Designing a nanobody against a LysR-type helix-turn-helix protein

The surface this nanobody covers is a patch of helices and neighboring loops, mixing charged, small polar and hydrophobic side chains. It belongs to an HTH lysR-type domain-containing protein from Pseudomonadota.

Target sequence: MPVSSKTEDLEAFLTVVDTGSFSSAANLLNQQVAKVSRAVTRLEDGLDVTLLNRTTRRLELTEEGELFLQYAETG

Starting nanobody: QVQLVESGGGLVQTGDSLRLSCAASGRTSDLHAMGWFRQAPGKERELVAAITESFGRAYYADFAKGRFTISRDNAKNMLYLRMSSLKPEDTAVYYCAAREYRGDIFDAENYDYWGQGTQVTVSS

A model of the two together, with the target as the first chain:
């Protein structure tokens, strides 16, 4: 069911943001890091935006990522 | 400027339950997360549980899973920690903490506001 897949992708994104890393999120979700990474990529692809800057040493949200998080929080 | 005041600590016996409360006041609308930390003598503060503001997502330290429950009443600006099946190793000062900014939810360094703590002592 696509709805459960979309909910899973949001959960992965929120856990990455809350824990500050893909590795910590994967551990909490009891999933492989690659699965968490793909879930976030699917979310980004579905929105046609980049939410996380993955090229830095630290996890950072893009401007679009910040806006998405605020929208999701209120919505 | 947020003020946090804990209550509900005390002396209990192994196997007992206890509910801690934290009253938050001030500019609480800007908080990103709240949590409970504990510190036993000679040890560093460690996360017990935290809850995010946006989705109410709860995170627990391994020792707390299955025994402790964090909850929040946003209308009353209260944070709760219900502790069950208490053990002597749970003896510590328990602190309510809150933060305004994103960061690793498990890292005490990311919390901006702290209560004065409430002592929980679990006798054998």
């Amino acid at each position: 069911m696509p709805v459960s897949s979309k909910t899973e992708d949001l959960e992965a994104f929120l856990t990455v943001v809350d824990t500050g890393s893909f590795s910590s999120a994967a551990n909490l979700l009891n999933q492989q890091v690659a699965k968490v990474s793909r879930a976030v990529t699917r979310l980004e692809d579905g929105l046609d935006v980049t939410l996380l800057n993955r090229t830095t040493r630290r996890l950072e949200l893009t401007e679009e990522g910040e806006l998405f998080l605020q929208y999701a929080e209120t919505g | 400027q947020v003020q946090l005041v804990e209550s509900g600590g005390g002396l209990v016996q192994t196997g007992d339950s206890l509910r801690l409360s934290c009253a938050a006041s001030g500019r609480t609308s800007d908080l990103h997360a709240m949590g409970w930390f504990r510190q036993a003598p000679g040890k560093e503060r460690e996360l017990v549980a935290a809850i995010t503001e946006s989705f109410g997502r709860a995170y627990y330290a391994d020792f707390a899973k299955g025994r402790f429950t964090i909850s929040r009443d946003n209308a009353k600006n209260m944070l709760y920690l219900r502790m069950s099946s208490l053990k002597p190793e749970d003896t510590a000062v328990y602190y309510c903490a809150a933060r305004e900014y994103r960061g690793d939810i498990f890292d005490a360094e990311n919390y901006d506001y702290w209560g004065q703590g409430t002592q929980v002592t679990v006798s054998s």

Every structure and binding outcome here is a model's prediction, not a measurement. Each step makes swaps in the parent, the best design so far, which stays in place unless outperformed. Numbering is sequential along each chain, and residues are the nanobody's unless marked as the target's.

Step 1. What follows from H to N at position 32, T to N at 52 and G to E at 103?

Result: The variant underperforms in silico and cannot be placed reliably. T52 and G103 lay at the edge of target D18, so a glutamate at 103 may bring like charges together.

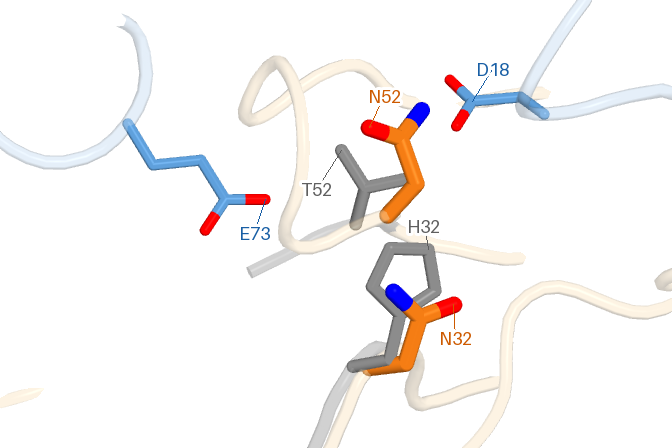
T to N at 52 and H to N at 32 on the parent's pose, old side chains gray and new orange, with target D18 and E73 blue. Throughout, dashed lines are the polar contacts of just the one model drawn; only those that persist from model to model count as bonds in the text.

Step 2. How about S to T at position 54 and Y to R at 59, both in CDR2?

Result: This is a poorer predicted binder, with an uncertain pose. S54 rested against target E73, while Y59 hydrogen-bonded to target D18 and lay against target L28. Arginine may not reproduce the ring's fit.

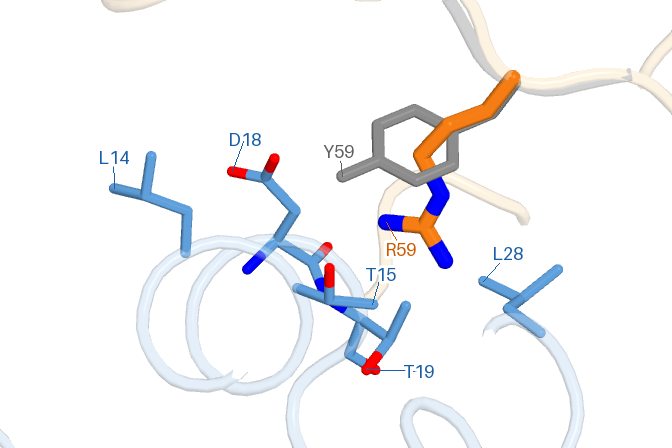
Y to R at 59 on the parent's pose, with target D18 and L28.

Step 3. What do F to L at position 55 and R to P at 57 do?

Result: They are predicted to be damaging, and no dependable pose emerges. F55 touched target L14, A72 and E73. R57 made salt bridges with target E11 and D18, which proline cannot form.

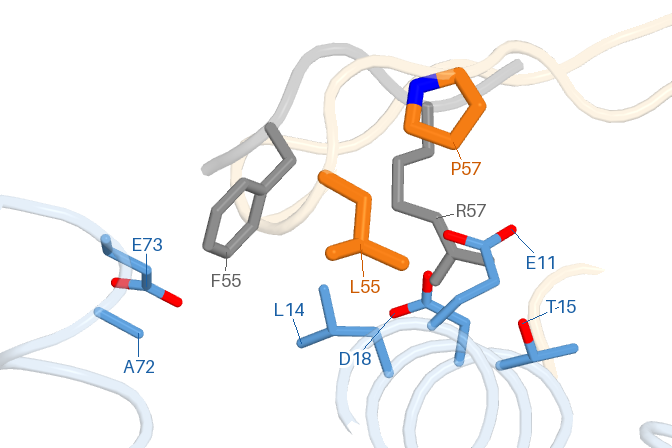
F to L at 55 and R to P at 57 on the parent's pose, with target E11, D18 and E73.

Step 4. What about H to K at position 32 and T to K at 52?

Result: Binding is less likely, by the model. Neither original residue had a firm contact and the new placement is unsure, so the contacts offer no explanation.

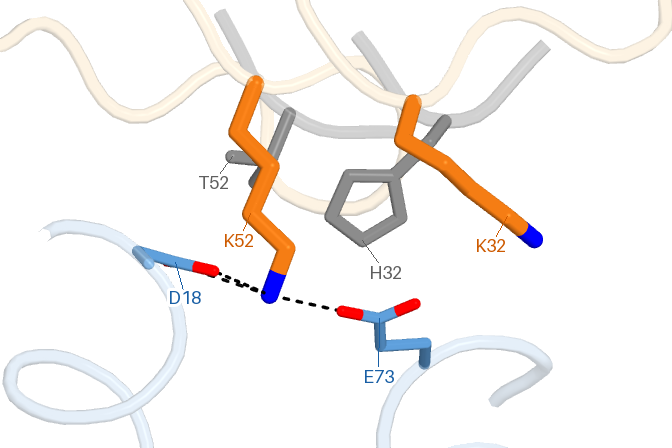
T to K at 52 and H to K at 32, with target D18 and E73.

Step 5. How do S to V at position 54, R to K at 57 and G to R at 103 fare?

Result: They are predicted to be tolerated, and the parent stays. K57 lacks the arginine's salt bridges, and R103 sits near the like charge of target R58. Possibly in compensation, V54 reaches target L69, while T52 and D104 gain hydrogen bonds to target D18 and S21, respectively.

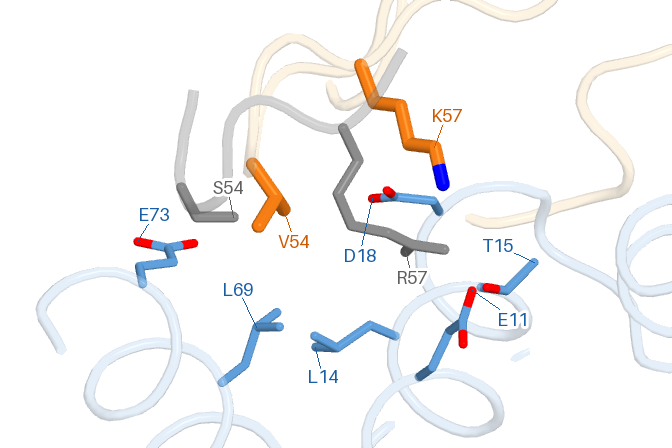
R to K at 57 and S to V at 54, with target D18, L69 and E73.

Step 6. What comes of T to V at position 52, F to K at 55 and R to Q at 99?

Result: This is a far better predicted binder and becomes the parent. The pose shifts. V52 settles against target D18, K55 hydrogen-bonds to the backbone of target E73, and Q99 has no lasting contact. R57 leaves target L14 and T15 and gains a salt bridge with target E73, while D104 bonds to target S21. The new polar network may explain the gain, but no single swap can take the credit.

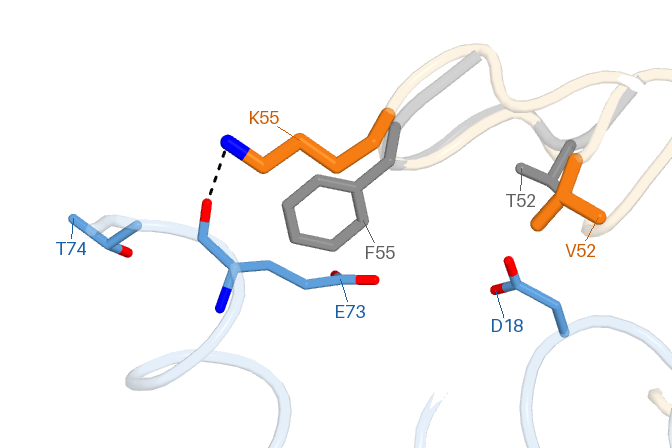
F to K at 55 and T to V at 52, the old binder laid onto the new pose, with target D18 and E73.

Step 7. What happens with S to N at position 54, R to W at 102 and N to Y at 110?

Result: The design underperforms in silico. N54 keeps the hydrogen bond to target E73, and Y110 only grazes the target. In CDR3, W102 spreads over target V17, L52, L59 and L61 but loses the salt bridge to target E66. Broader packing may not repay the lost charge pair.

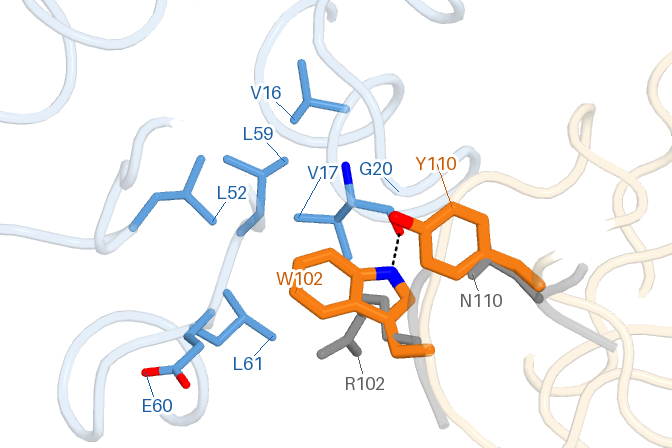
R to W at 102 and N to Y at 110, with target V17, L59 and L61.

Step 8. And R to K at position 102, G to L at 103 and I to L at 105?

Result: The model finds binding far less likely and settles on no clear pose. R102 linked target V17, L61 and E66, and I105 paired backbones with target T19. Lysine may lack arginine's reach, or leucine may crowd the space glycine left.

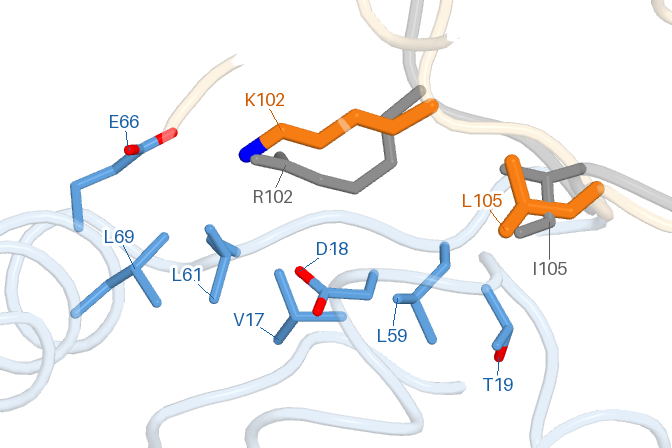
R to K at 102 and I to L at 105, with target V17, T19 and E66.

Step 9. What of R to N at position 57, Y to W at 59 and I to N at 105?

Result: The set is predicted to be very damaging, leaving the placement unresolved. It removes the charge that paired with target D18 and E73, the hydroxyl at 59, and the hydrophobic side chain that 105 laid on target T19.

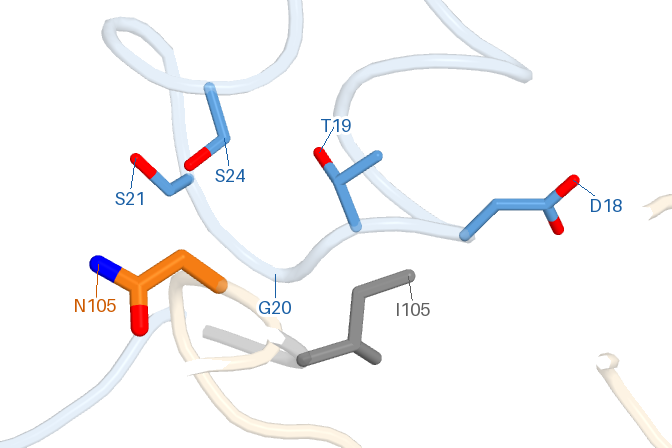
I to N at 105 on the parent's pose, with target T19 and S21.

Step 10. Where do K to H at position 55 and Y to N at 59 lead?

Result: They give a far poorer predicted binder. H55 trades the backbone bond at target E73 for a bond to target D18. N59 still touches target L28 but loses target D18 and T19, probably because it is too short.

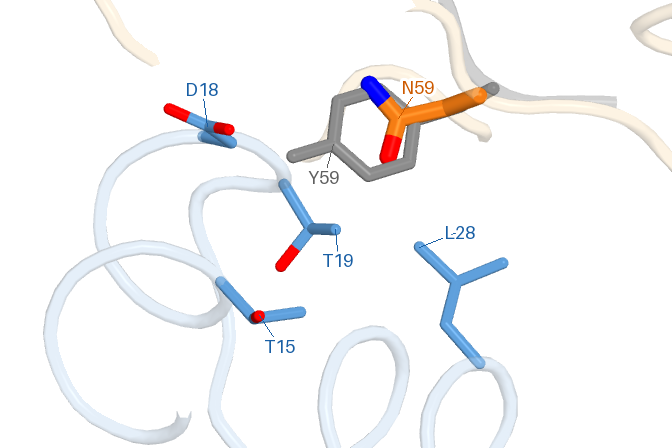
Y to N at 59, with target D18, T19 and L28.

Step 11. What is the effect of Y to I at position 101 and R to P at 102?

Result: The variant underperforms badly in silico. I101 keeps its backbone bond to target R58. P102 bonds there too, but the arginine's contacts with target V17, L61 and E66 vanish, making that swap the likelier cause.

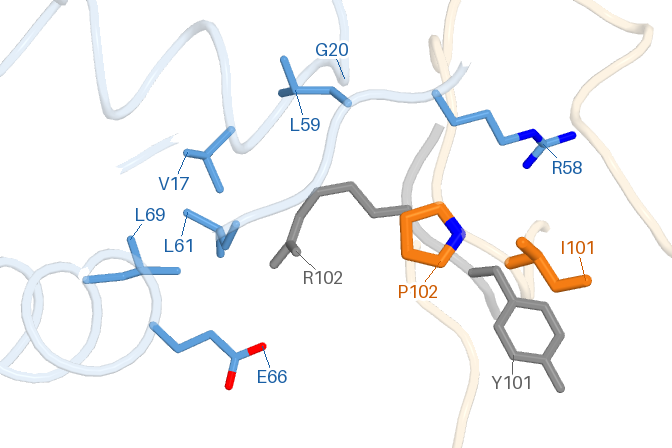
R to P at 102 and Y to I at 101, with target R58, L61 and E66.

Step 12. How does H to D at position 32 combine with R to W at 102?

Result: Binding is far less likely, by the model, and the pose is doubtful. H32 hydrogen-bonded to the backbone of target D18. Adding an acid there while removing the partner of target E66 plausibly clashes with this acidic surface.

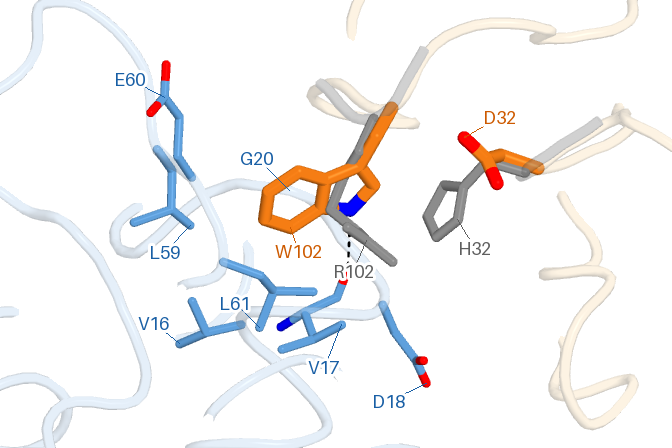
R to W at 102 and H to D at 32, with target V17, D18 and L61.

Step 13. What about Y to F at position 59 and N to R at 110?

Result: The pair is predicted to be damaging. F59 preserves the packing but has no hydroxyl for target D18, and R110 brings positive charge near target R58. K55 and R57 also lose their bonds to target E73. Any of these could contribute.

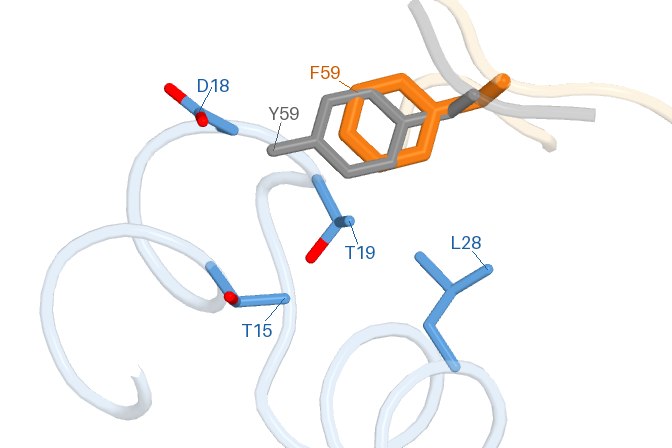
Y to F at 59, with target D18, T19 and L28.

Step 14. How do S to F at position 54 and F to M at 106 fare?

Result: They make a poorer predicted binder. M106 still covers target S24 and L28 and adds target N27, but positions 54 and 55 lose their hydrogen bonds to target E73, and R102 leaves target L61. New contacts around target L28 apparently fall short of compensating.

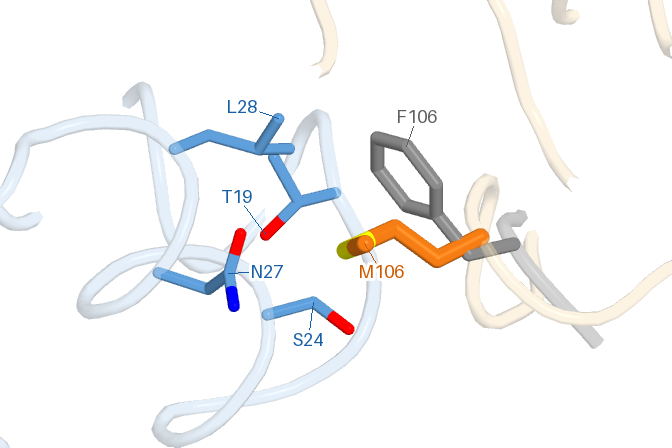
F to M at 106, with target S24, N27 and L28.

Step 15. What follows from S to N at position 54 and N to W at 110?

Result: The variant performs about the same in silico, so the parent stays. N54 bonds to target E73, and W110 lies against target R57 and R58 without evident benefit. Since step 7 also had N54, suspicion there falls more on W102, although position 110 differs too.

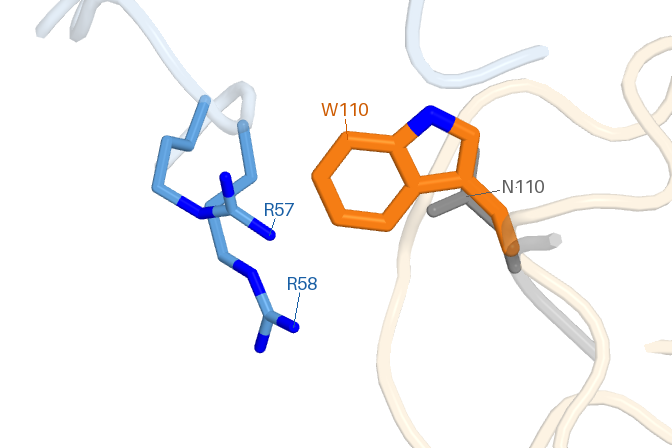
N to W at 110, with target R57 and R58.

Step 16. What do S to L at position 54, R to Y at 57 and I to H at 105 do?

Result: By the model, the design is far less likely to bind, with no trustworthy pose. Leucine cannot keep the serine's bond to target E73, tyrosine cannot form the arginine's salt bridges, and histidine may sit less well on target T19.

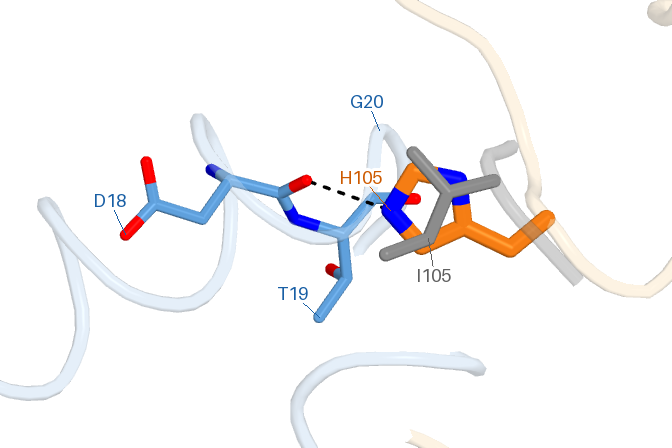
I to H at 105, with target D18, T19 and G20.

Step 17. What happens with A to T at position 58 and N to G at 110?

Result: The swaps are predicted to be advantageous, and both carry forward. T58 has no stable contact, and G110 only brushes target R58. Elsewhere, R102 gains packing against target L59 and the E109 backbone bonds to target R58, while Y59 leaves target T19. The effect may be indirect, perhaps through glycine letting CDR3 adjust.

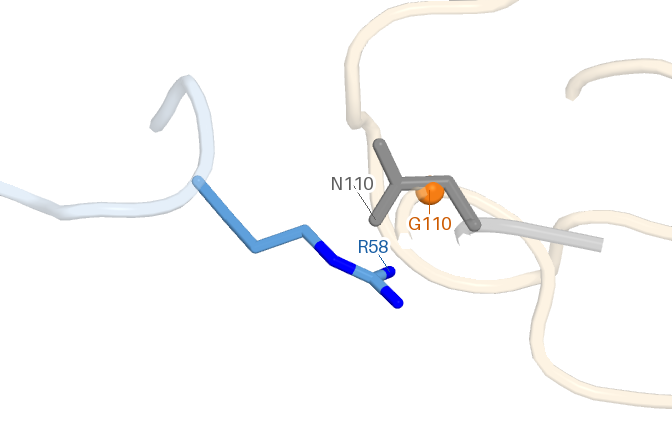
N to G at 110, with target R58.

Step 18. What comes of Y to G at position 101 and Y to W at 111?

Result: The variant outperforms the parent in silico and replaces it. Both new residues merely skim target R58, and the backbone bonds to it from 101 and 109 disappear. The contacts do not explain the gain.

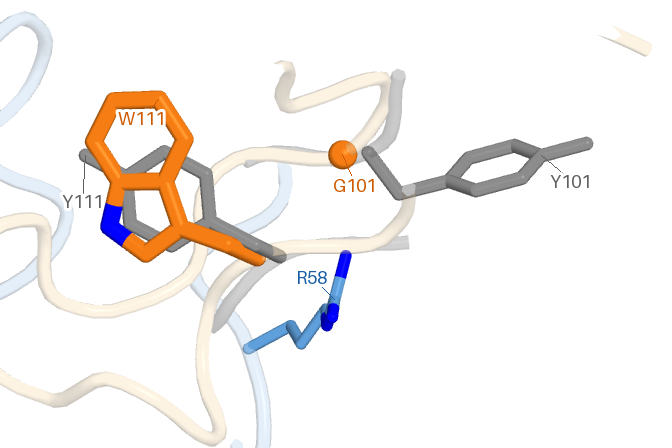
Y to G at 101 and Y to W at 111, with target R58.

Step 19. How about G to I at position 101 and E to D at 109?

Result: This is a poorer predicted binder. I101 presses against target R58 and D109 makes no lasting contact, while R102 loses its packing and backbone pairing with target L59. A branched neighbor may pull the arginine out of position.

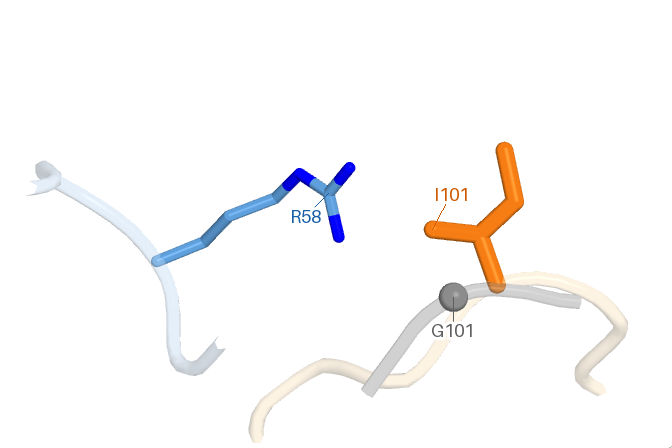
G to I at 101, with target R58.

The best design comes from step 18, carrying V52, K55, T58, Q99, G101, G110 and W111. It is a far better predicted binder than the start, with a confidently modelled interface.

Final nanobody: QVQLVESGGGLVQTGDSLRLSCAASGRTSDLHAMGWFRQAPGKERELVAAIVESKGRTYYADFAKGRFTISRDNAKNMLYLRMSSLKPEDTAVYYCAAQEGRGDIFDAEGWDYWGQGTQVTVSS

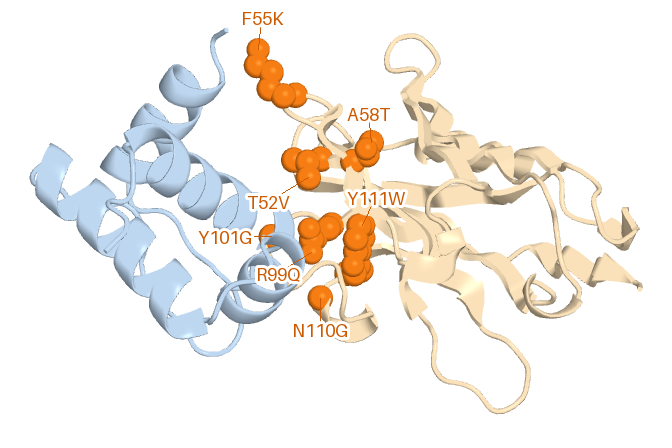
The whole final complex, target pale blue and nanobody pale orange, with side chains that differ from the start as orange spheres.

The predictions favor a binder that meets this target's acids with positive charges and hydrogen-bond donors. In CDR2, R57 bridges target D18 and E73, a small polar residue at 54 and lysine at 55 bond to target E73, and Y59 offers a hydroxyl to target D18 and a ring to target L28. V52 and H32 complete the surroundings of target D18.

In CDR3, they favor arginine at 102, which pairs with target E66 while lying across target V17, L59 and L61. Hydrophobic I105 and F106 cover target T19, S24 and L28, D104 bonds to target S21 and S24, and D112 pairs with target R58. Glycines at 101 and 110 accompany predicted gains, though neither is tested alone.

Because the swaps come in groups, each preference is an inference. The predictions argue against replacing R102 or Y59, removing the charge at 57, or trading salt bridges and hydrogen bonds for extra hydrophobic bulk.